The target is a HEAT repeat domain-containing protein from Chloroflexota, possibly just one domain of it: MNQADTMPASTDVTPDSDRLTTEDSIVAELEQLDIRYLSRQSIDAGAQGRPPATLLADLMRQPSARVREAVIAVLLAHPVYAQAVPAALAQLSAPEQLALRFFYSASVLLQRQYADVLRPHVAERWQWLPDLYSQELGIATQGTPQERLGRLGAAHRAYTRSAINWTGTYDNVARKLVRRWSLEHRWNR

The starting design is a 63-residue minibinder: SPLYTEDELGYIIDYLYDRVPTEDPKEMFKKIYDFAKKYLTKEDFKVFLILLKKFFKNNYDLF

Predicted structure:
């Protein structure tokens, strides 16, 4: 069951400009990490970076699934953040811990599936994400990354009982990240 | 003639989707549809709509 935000009866889909929130702070920090697909405008001022484990935990607490999913983008763009996941889990409630394990496991598989397109953008930050949670989640590890993502998404969907197709949504995060990077290269900013 | 490539139209979908202030997929689709129909040329909107339906099929099994 979801609470829908109330929007005026207009057809305007642009974000409400009065939302200077915790979400705005996180989005600005993601922009500093070269993750710009949530940004409304470029923010050049130095937003204070929070410790990696705190960023991951704060993302998992966000009410919007579309913002929480950016944990995947963080891990794909900065694989060293995998080291912070155990400390982030320690800060989270049991349902939030489970969601982070799903998102981390998705990141592992998306990295493998999209390595050829991700690696040129990630460059010297590239590290292979270790599989930490497949056994704990009960997800069989045989098969291609695409097959494993299908099983992972089905398990995640069963657990949340929501309309979200998690397999497609995981894939969408990776595609959005790469598309934004590719377009920025073409535009030269 | 069209003003946007398919890749640019895909970016517009990503941008609008991540910023529409509702969690209901049908409301999301309608708001994005109405916004894009107002601002895009007929040629760009035709391609945009094909991409938008594919996007919602992939994310929500809609369509």
């Amino acid at each position: 069951m979801n609470q829908a935000d109330t929007m005026p009866a207009s057809t305007d889909v642009t974000p409400d400009s009065d939302r200077l929130t915790t979400e705005d702070s996180i989005v600005a920090e993601l922009e500093q990490l070269d993750i710009r697909y949530l940004s409304r405008q470029s923010i050049d001022a130095g937003a204070q970076g929070r410790p990696p484990a705190t960023l991951l935990a704060d993302l998992m607490r966000q009410p919007s699934a579309r913002v929480r999913e950016a944990v995947i983008a963080v891990l794909l763009a900065h694989p060293v953040y995998a080291q912070a996941v155990p400390a982030a889990l320690a800060q989270l409630s049991a349902p939030e811990q489970l969601a982070l394990r799903f998102f981390y496991s998705a990141s592992v598989l998306l990295q493998r599936q999209y390595a050829d397109v991700l690696r040129p953008h990630v460059a010297e930050r590239w590290q292979w994400l270790p599989d930490l949670y497949s056994q704990e989640l009960g997800i069989a590890t045989q098969g291609t990354p695409q097959e494993r993502l299908g099983r992972l998404g089905a398990a995640h969907r069963a657990y949340t009982r929501s309309a979200i197709n998690w397999t497609g949504t995981y894939d969408n995060v990776a595609r959005k990240l790469v598309r934004r990077w590719s377009l920025e290269h073409r535009w030269n900013r | 003639s069209p003003l946007y490539t398919e890749d640019e139209l895909g970016y517009i979908i990503d941008y609008l989707y991540d910023r529409v202030p509702t969690e209901d997929p049908k409301e999301m689709f309608k708001k994005i549809y109405d916004f894009a129909k107002k601002y895009l040329t007929k040629e760009d909107f035709k391609v945009f709509l094909i991409l938008l339906k594919k996007f919602f099929k992939n994310n929500y099994d809609l369509f």

The site on the target is rich in positive charge. A helical stretch presents N172, R175, K176, R179, R180 and R186, along with the hydrophobic L183 and W187. The target also offers R66, R157 and two loops, one running from R36 to S39 and the other from A163 to N165. The binder meets this surface with its first and third helices and the loop after each.

All structures and binding outcomes here are computational estimates, and none has been measured. Mutations always refer to the binder, and each mutant is compared with the parent sequence, meaning the best design so far.

What happens when G10M puts a methionine in the first helix?

Prediction: The mutant ranks better. Glycine offers only a backbone hydrogen bond to the target's R179, whereas methionine rests against that arginine. The binder's D7 loses its salt bridge to the same residue, so the added packing seems to outweigh that loss. G10M joins the parent sequence.

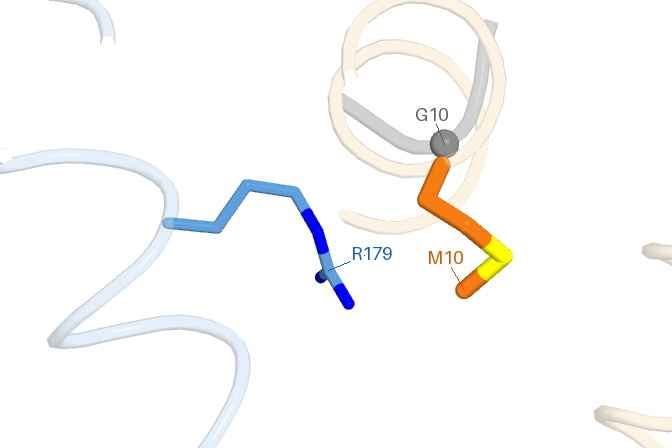
G10M beside target R179, with the old side chain in gray, the new one in orange and the target in blue. Each close-up shows one of several predicted models, with close polar atoms joined by dashes; a bond that most other predictions lack is treated as absent in the text.

How does D14E+V20Q, in the first helix and the following loop, fare?

Prediction: It is predicted to boost binding. E14 keeps the aspartate's salt bridge to target R179 and its contact with target K176, and the longer side chain now packs against R179 too. Q20 makes the same backbone hydrogen bond to target R66 as valine. Elsewhere, binder D7 regains its salt bridge, while binder D61 loses a hydrogen bond to target N165. Glutamate's reach is a plausible reason for the gain, but neither mutation is tested alone. Both are carried forward.

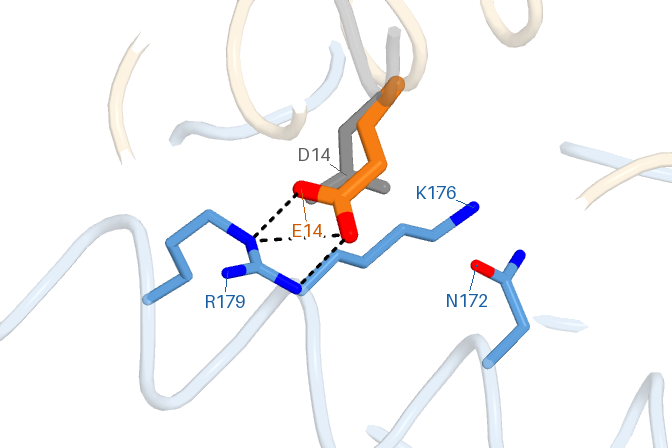
D14E with target residues N172, K176 and R179.

What does a larger ring in the first helix, Y17W, do?

Prediction: Predicted affinity is lower. Like tyrosine, tryptophan lies against the target's R66 and hydrogen bonds to it through the backbone, so the contacts do not explain the drop. Y17 stays.

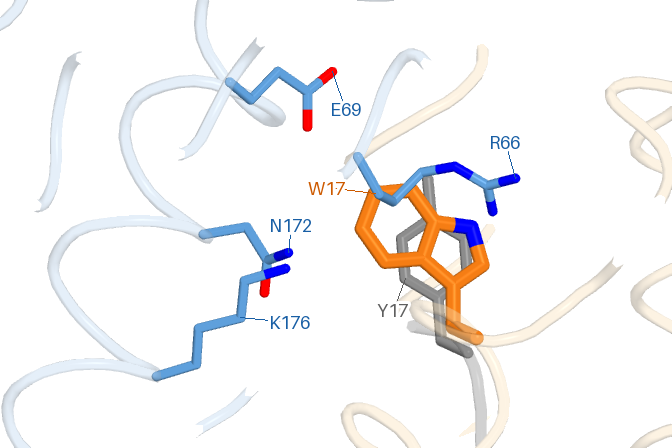
Y17W with target residues R66, E69, N172 and K176.

What if D7W+D18W turns two aspartates of the first helix into tryptophans?

Prediction: The mutant ranks far worse, and it cannot be placed reliably on the target. In the parent sequence, D7 forms salt bridges with target R179 and R186, while D18 pairs with target K176 and fits against target Y37 and L38. Bulky neutral rings cannot replace those charge pairs, which may be the problem, though the share of each mutation is unknown.

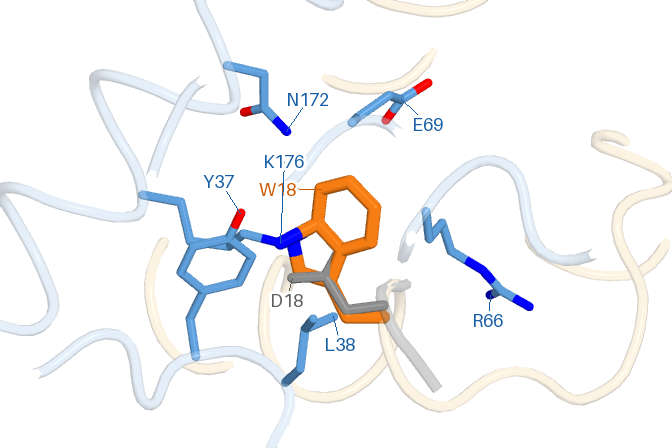
D18W among target residues Y37, L38, R66, E69, N172 and K176.

How about a small, branched side chain, with Y17V?

Prediction: This is predicted to diminish binding. Valine keeps the backbone hydrogen bond to target R66 but loses the ring's packing, and the binder's E23 loses its salt bridge to that arginine. With both a larger and a smaller replacement ranking worse, tyrosine appears to be a good fit here.

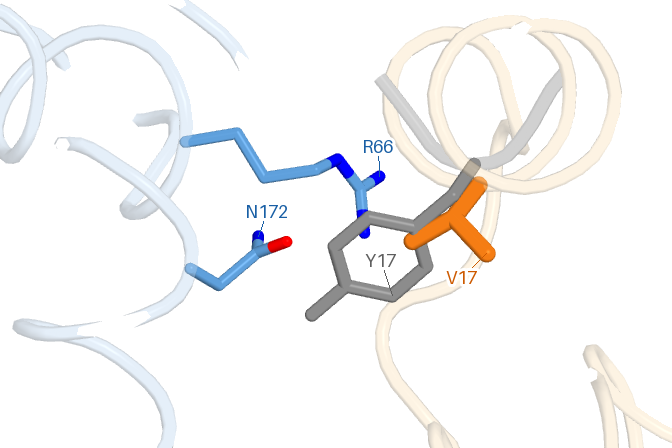
Y17V next to target R66 and N172.

Where does Y11A+T22P, changing the first helix and its loop, land?

Prediction: It ranks worse. The binder's Y11 lies across target R180, L183 and W187, whereas alanine only grazes R179 and L183. Proline gives up the backbone hydrogen bond from T22 to target R66, and binder Y17 loses its own bond to that arginine. Proline's rigid backbone may unsettle the loop, but the two mutations cannot be separated here.

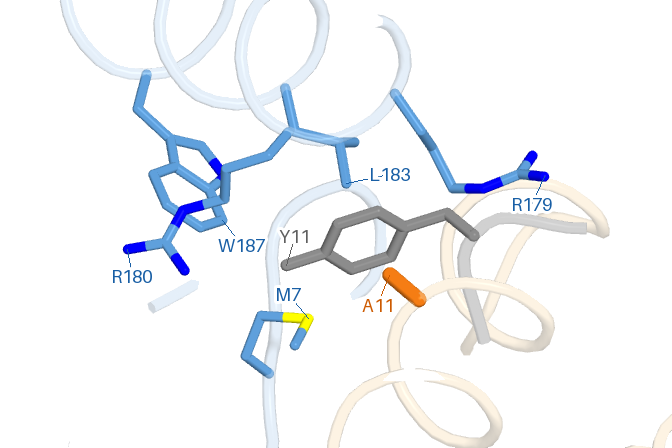
Y11A with target residues M7, R179, R180, L183 and W187.

What comes of R19H+D61G, at the end of the first helix and in the tail?

Prediction: Predicted affinity is far lower. Histidine still hydrogen bonds to the target's loop backbone, at L38 and S39 where arginine uses Y37 and S39. Glycine makes no lasting contact, so the salt bridge from D61 to target R157 and its backbone bond to target A163 both disappear. Releasing the tail could be costly, although R19H may contribute as well.

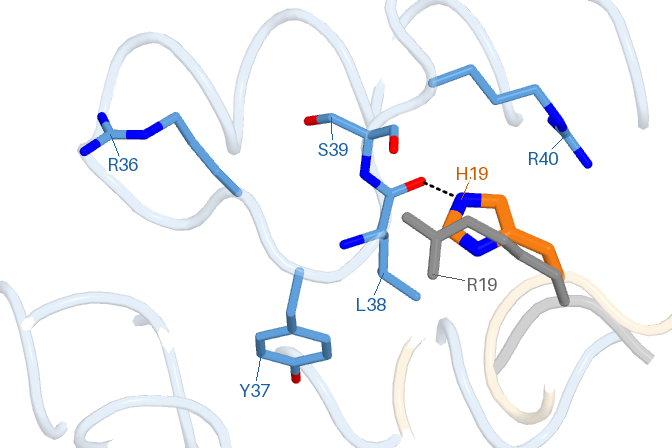
R19H alongside target R36, Y37, L38, S39 and R40.

Does shortening an acidic loop residue, E23D, make a difference?

Prediction: The mutant ranks worse. Both glutamate and aspartate form a salt bridge with the target's R66, leaving no change in contacts to account for the result. Glutamate's extra carbon may simply allow a better geometry.

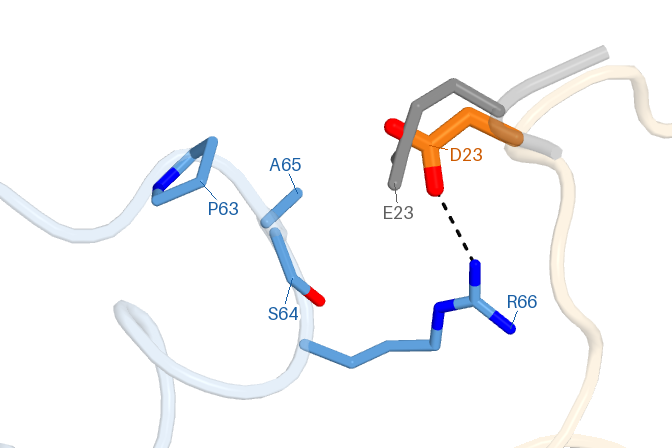
E23D near target P63, S64, A65 and R66.

What is the effect of E14M in the first helix?

Prediction: It is predicted to diminish binding sharply, and no dependable bound arrangement emerges. The parent's E14 packs against target K176 and R179 and forms a salt bridge with the latter. Methionine has similar reach but no charge. Since aspartate and glutamate both make this bridge, the negative charge is probably what the position needs.

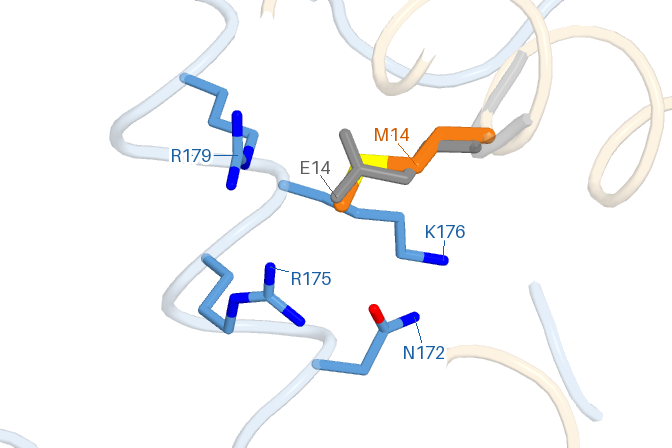
E14M with target residues N172, R175, K176 and R179.

How does D7W+N58H, spanning the first and third helices, compare?

Prediction: It ranks worse. W7 packs against target R179, L183 and R186 but forfeits both of the aspartate's salt bridges. H58 retains the backbone bond to target N165 and adds hydrogen bonds to target D171 and the backbone of G168. The new contacts may not repay the lost charge pairs, though neither mutation is isolated. Because this mutant still docks with W7, D18W looks the likelier source of the earlier double tryptophan's larger drop.

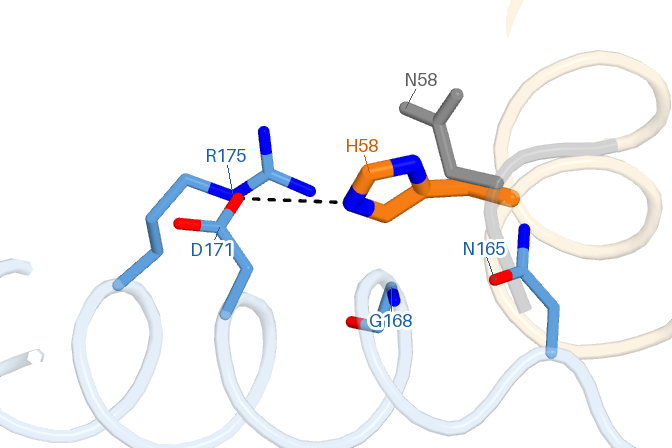
N58H with target residues N165, G168, D171 and R175.

What if F55E places an acid on the third helix?

Prediction: Predicted affinity is much lower. Phenylalanine sits against the target's N172. Glutamate trades that contact for a salt bridge with target R175, and the binder's N59 loses its hydrogen bond to target T169. Even on a positive surface, a new charge pair can apparently be worth less than a ring that helps seat a helix.

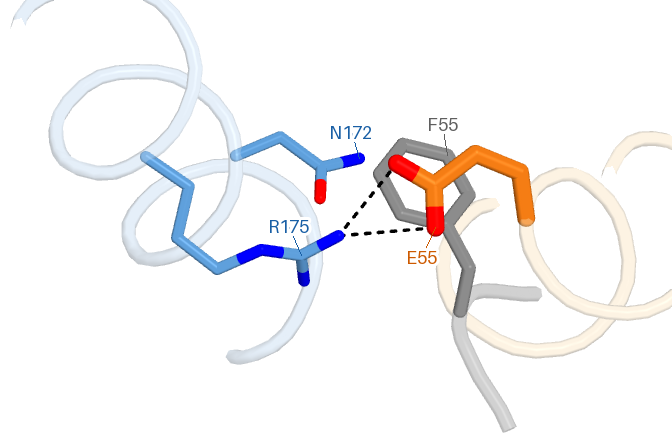
F55E beside target N172 and R175.

What does R19M+D61E do to the ranking?

Prediction: The pair ranks worse. Methionine touches target L38 and R40, but its side chain cannot donate arginine's hydrogen bonds to the target's loop backbone. The neighboring binder residue D18 also loses packing against target Y37 and K176. E61 preserves the aspartate's links to target R157 and A163, so the contacts point toward R19M as the likelier cause.

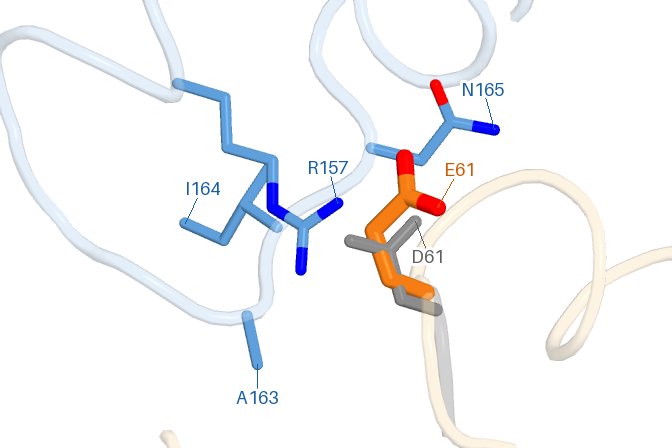
D61E, from the double mutant, with target R157, A163, I164 and N165.

And D18P+E23D, in the first helix and the loop beyond it?

Prediction: This combination is predicted to diminish binding greatly, leaving its position on the target uncertain. Proline removes the charge that D18 pairs with target K176, and it tends to disrupt helices because it lacks a backbone amide hydrogen. E23D already ranks worse alone, but the larger drop here suggests an added cost from D18P.

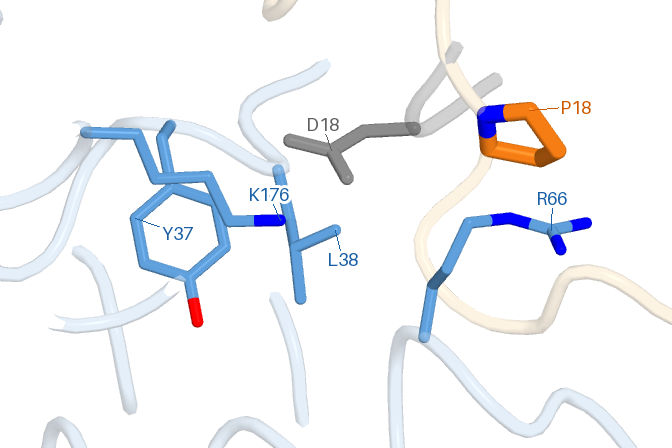
D18P laid onto the parent's pose, with target Y37, L38, R66 and K176.

How does a small polar residue in the first helix, Y11N, perform?

Prediction: Predicted affinity is essentially unchanged. Asparagine keeps contact with target L183 while giving up tyrosine's contacts with target R180 and W187, so the ring seems dispensable. The drop with Y11A+T22P may therefore reflect the proline, or alanine being too small to pack against the target's L183. The parent sequence keeps Y11.

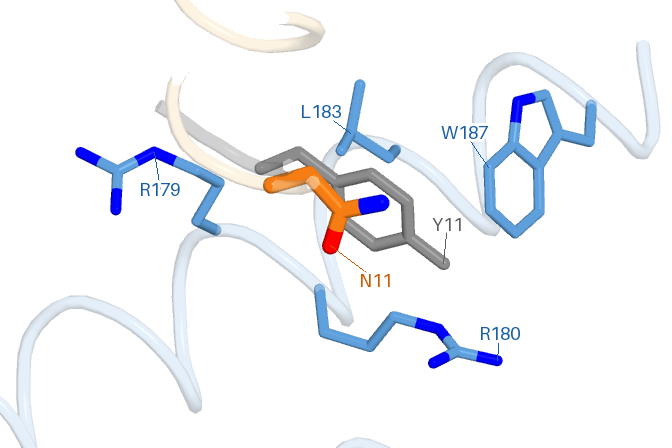
Y11N with target residues R179, R180, L183 and W187.

What happens when E23R reverses a charge in the loop?

Prediction: The mutant ranks far worse. The salt bridge with target R66 gives way to two positive side chains close together, and binder D7 and D18 each lose some packing. Repulsion in place of attraction is the likely explanation.

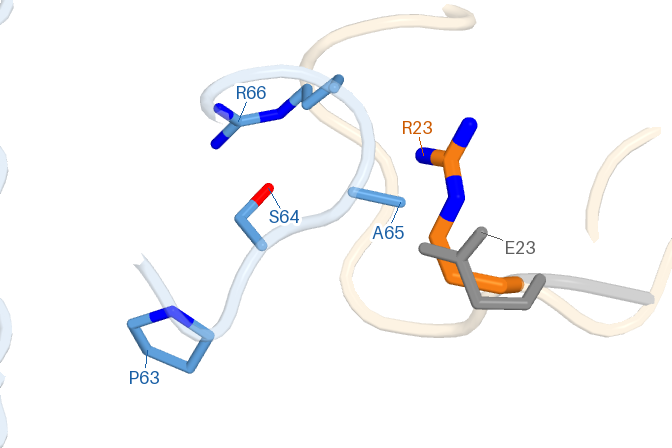
E23R near target P63, S64, A65 and R66.

What does the tail mutation D61E do on its own?

Prediction: It ranks about the same. Glutamate holds the salt bridge to target R157 and the backbone bond to target A163, and its extra packing against A163 and N165 brings no clear benefit. Either acid seems to serve, which strengthens the case that R19M is responsible for the drop with R19M+D61E. D61 stays.

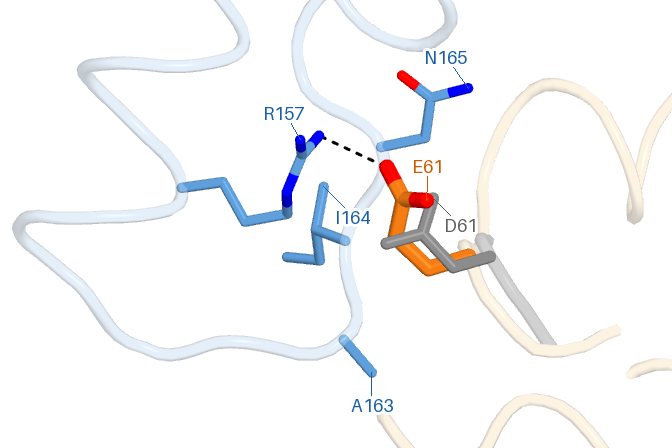
D61E alone, with target R157, A163, I164 and N165.

How does E23R+Y60D, changing both loop and tail, turn out?

Prediction: Predicted affinity is far lower, and the modelled complex is too uncertain to read contacts from. The mutations remove the acid that pairs with target R66 and the ring that rests on target I164. Since E23R alone ranks far worse, this says little about Y60D itself.

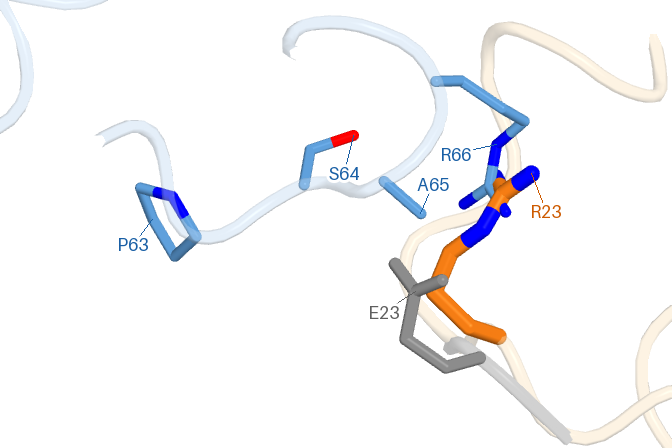
E23R laid onto the parent's pose, with target P63, S64, A65 and R66.

What follows when Y17F+E23A removes a hydroxyl and a charge?

Prediction: The mutant is predicted to diminish binding. Phenylalanine still lies against target R66, but alanine has no stable contact, and the backbone hydrogen bonds from binder positions 17, 20 and 22 to that arginine all vanish. The E23 salt bridge may organize this whole network, although an effect of Y17F cannot be excluded.

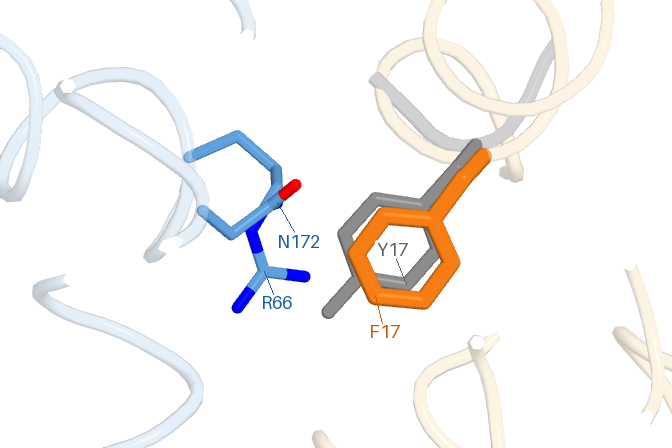
Y17F next to target R66 and N172.

The best design overall is G10M+D14E+V20Q, which ranks far better than the start and has a confidently predicted interface: SPLYTEDELMYIIEYLYDRQPTEDPKEMFKKIYDFAKKYLTKEDFKVFLILLKKFFKNNYDLF

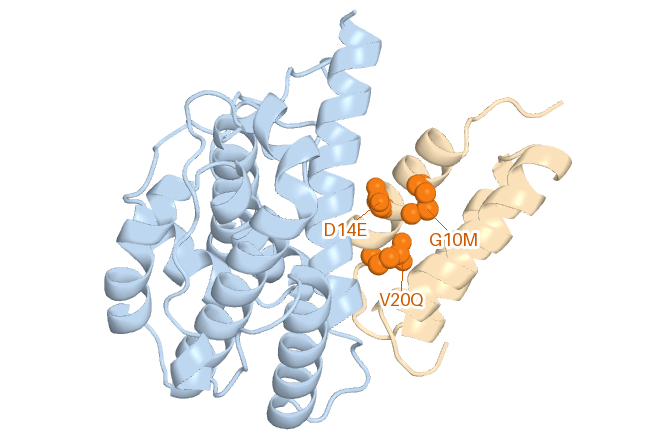
The final complex, with the target in pale blue, the binder in pale orange and the side chains changed from the start as orange spheres.

The predictions favor a binder that meets this target's positive residues with well-placed acids and supports them with packing. On the first helix, that means D7 and E14 facing target R179, M10 lying against the same arginine, and D18 paired with target K176. At the end of that helix, R19 supplies hydrogen bonds to the backbone of the target's Y37 and S39. Around target R66, the preferred arrangement is tyrosine at binder position 17, glutamate at 23, and a loop whose backbone can hydrogen bond at 20 and 22.

Toward the binder's other end, the predictions favor the ring of F55 against target N172 and either acid at position 61 opposite target R157, with binder N58, N59 and Y60 lining the target's I164 and N165 loop. Binder position 11 is more forgiving, accepting asparagine as well as tyrosine. The changes to avoid are a positive charge at 23, an acid at 55, hydrophobic replacements for the first helix's interface acids or R19, and probably proline at 18 or 22.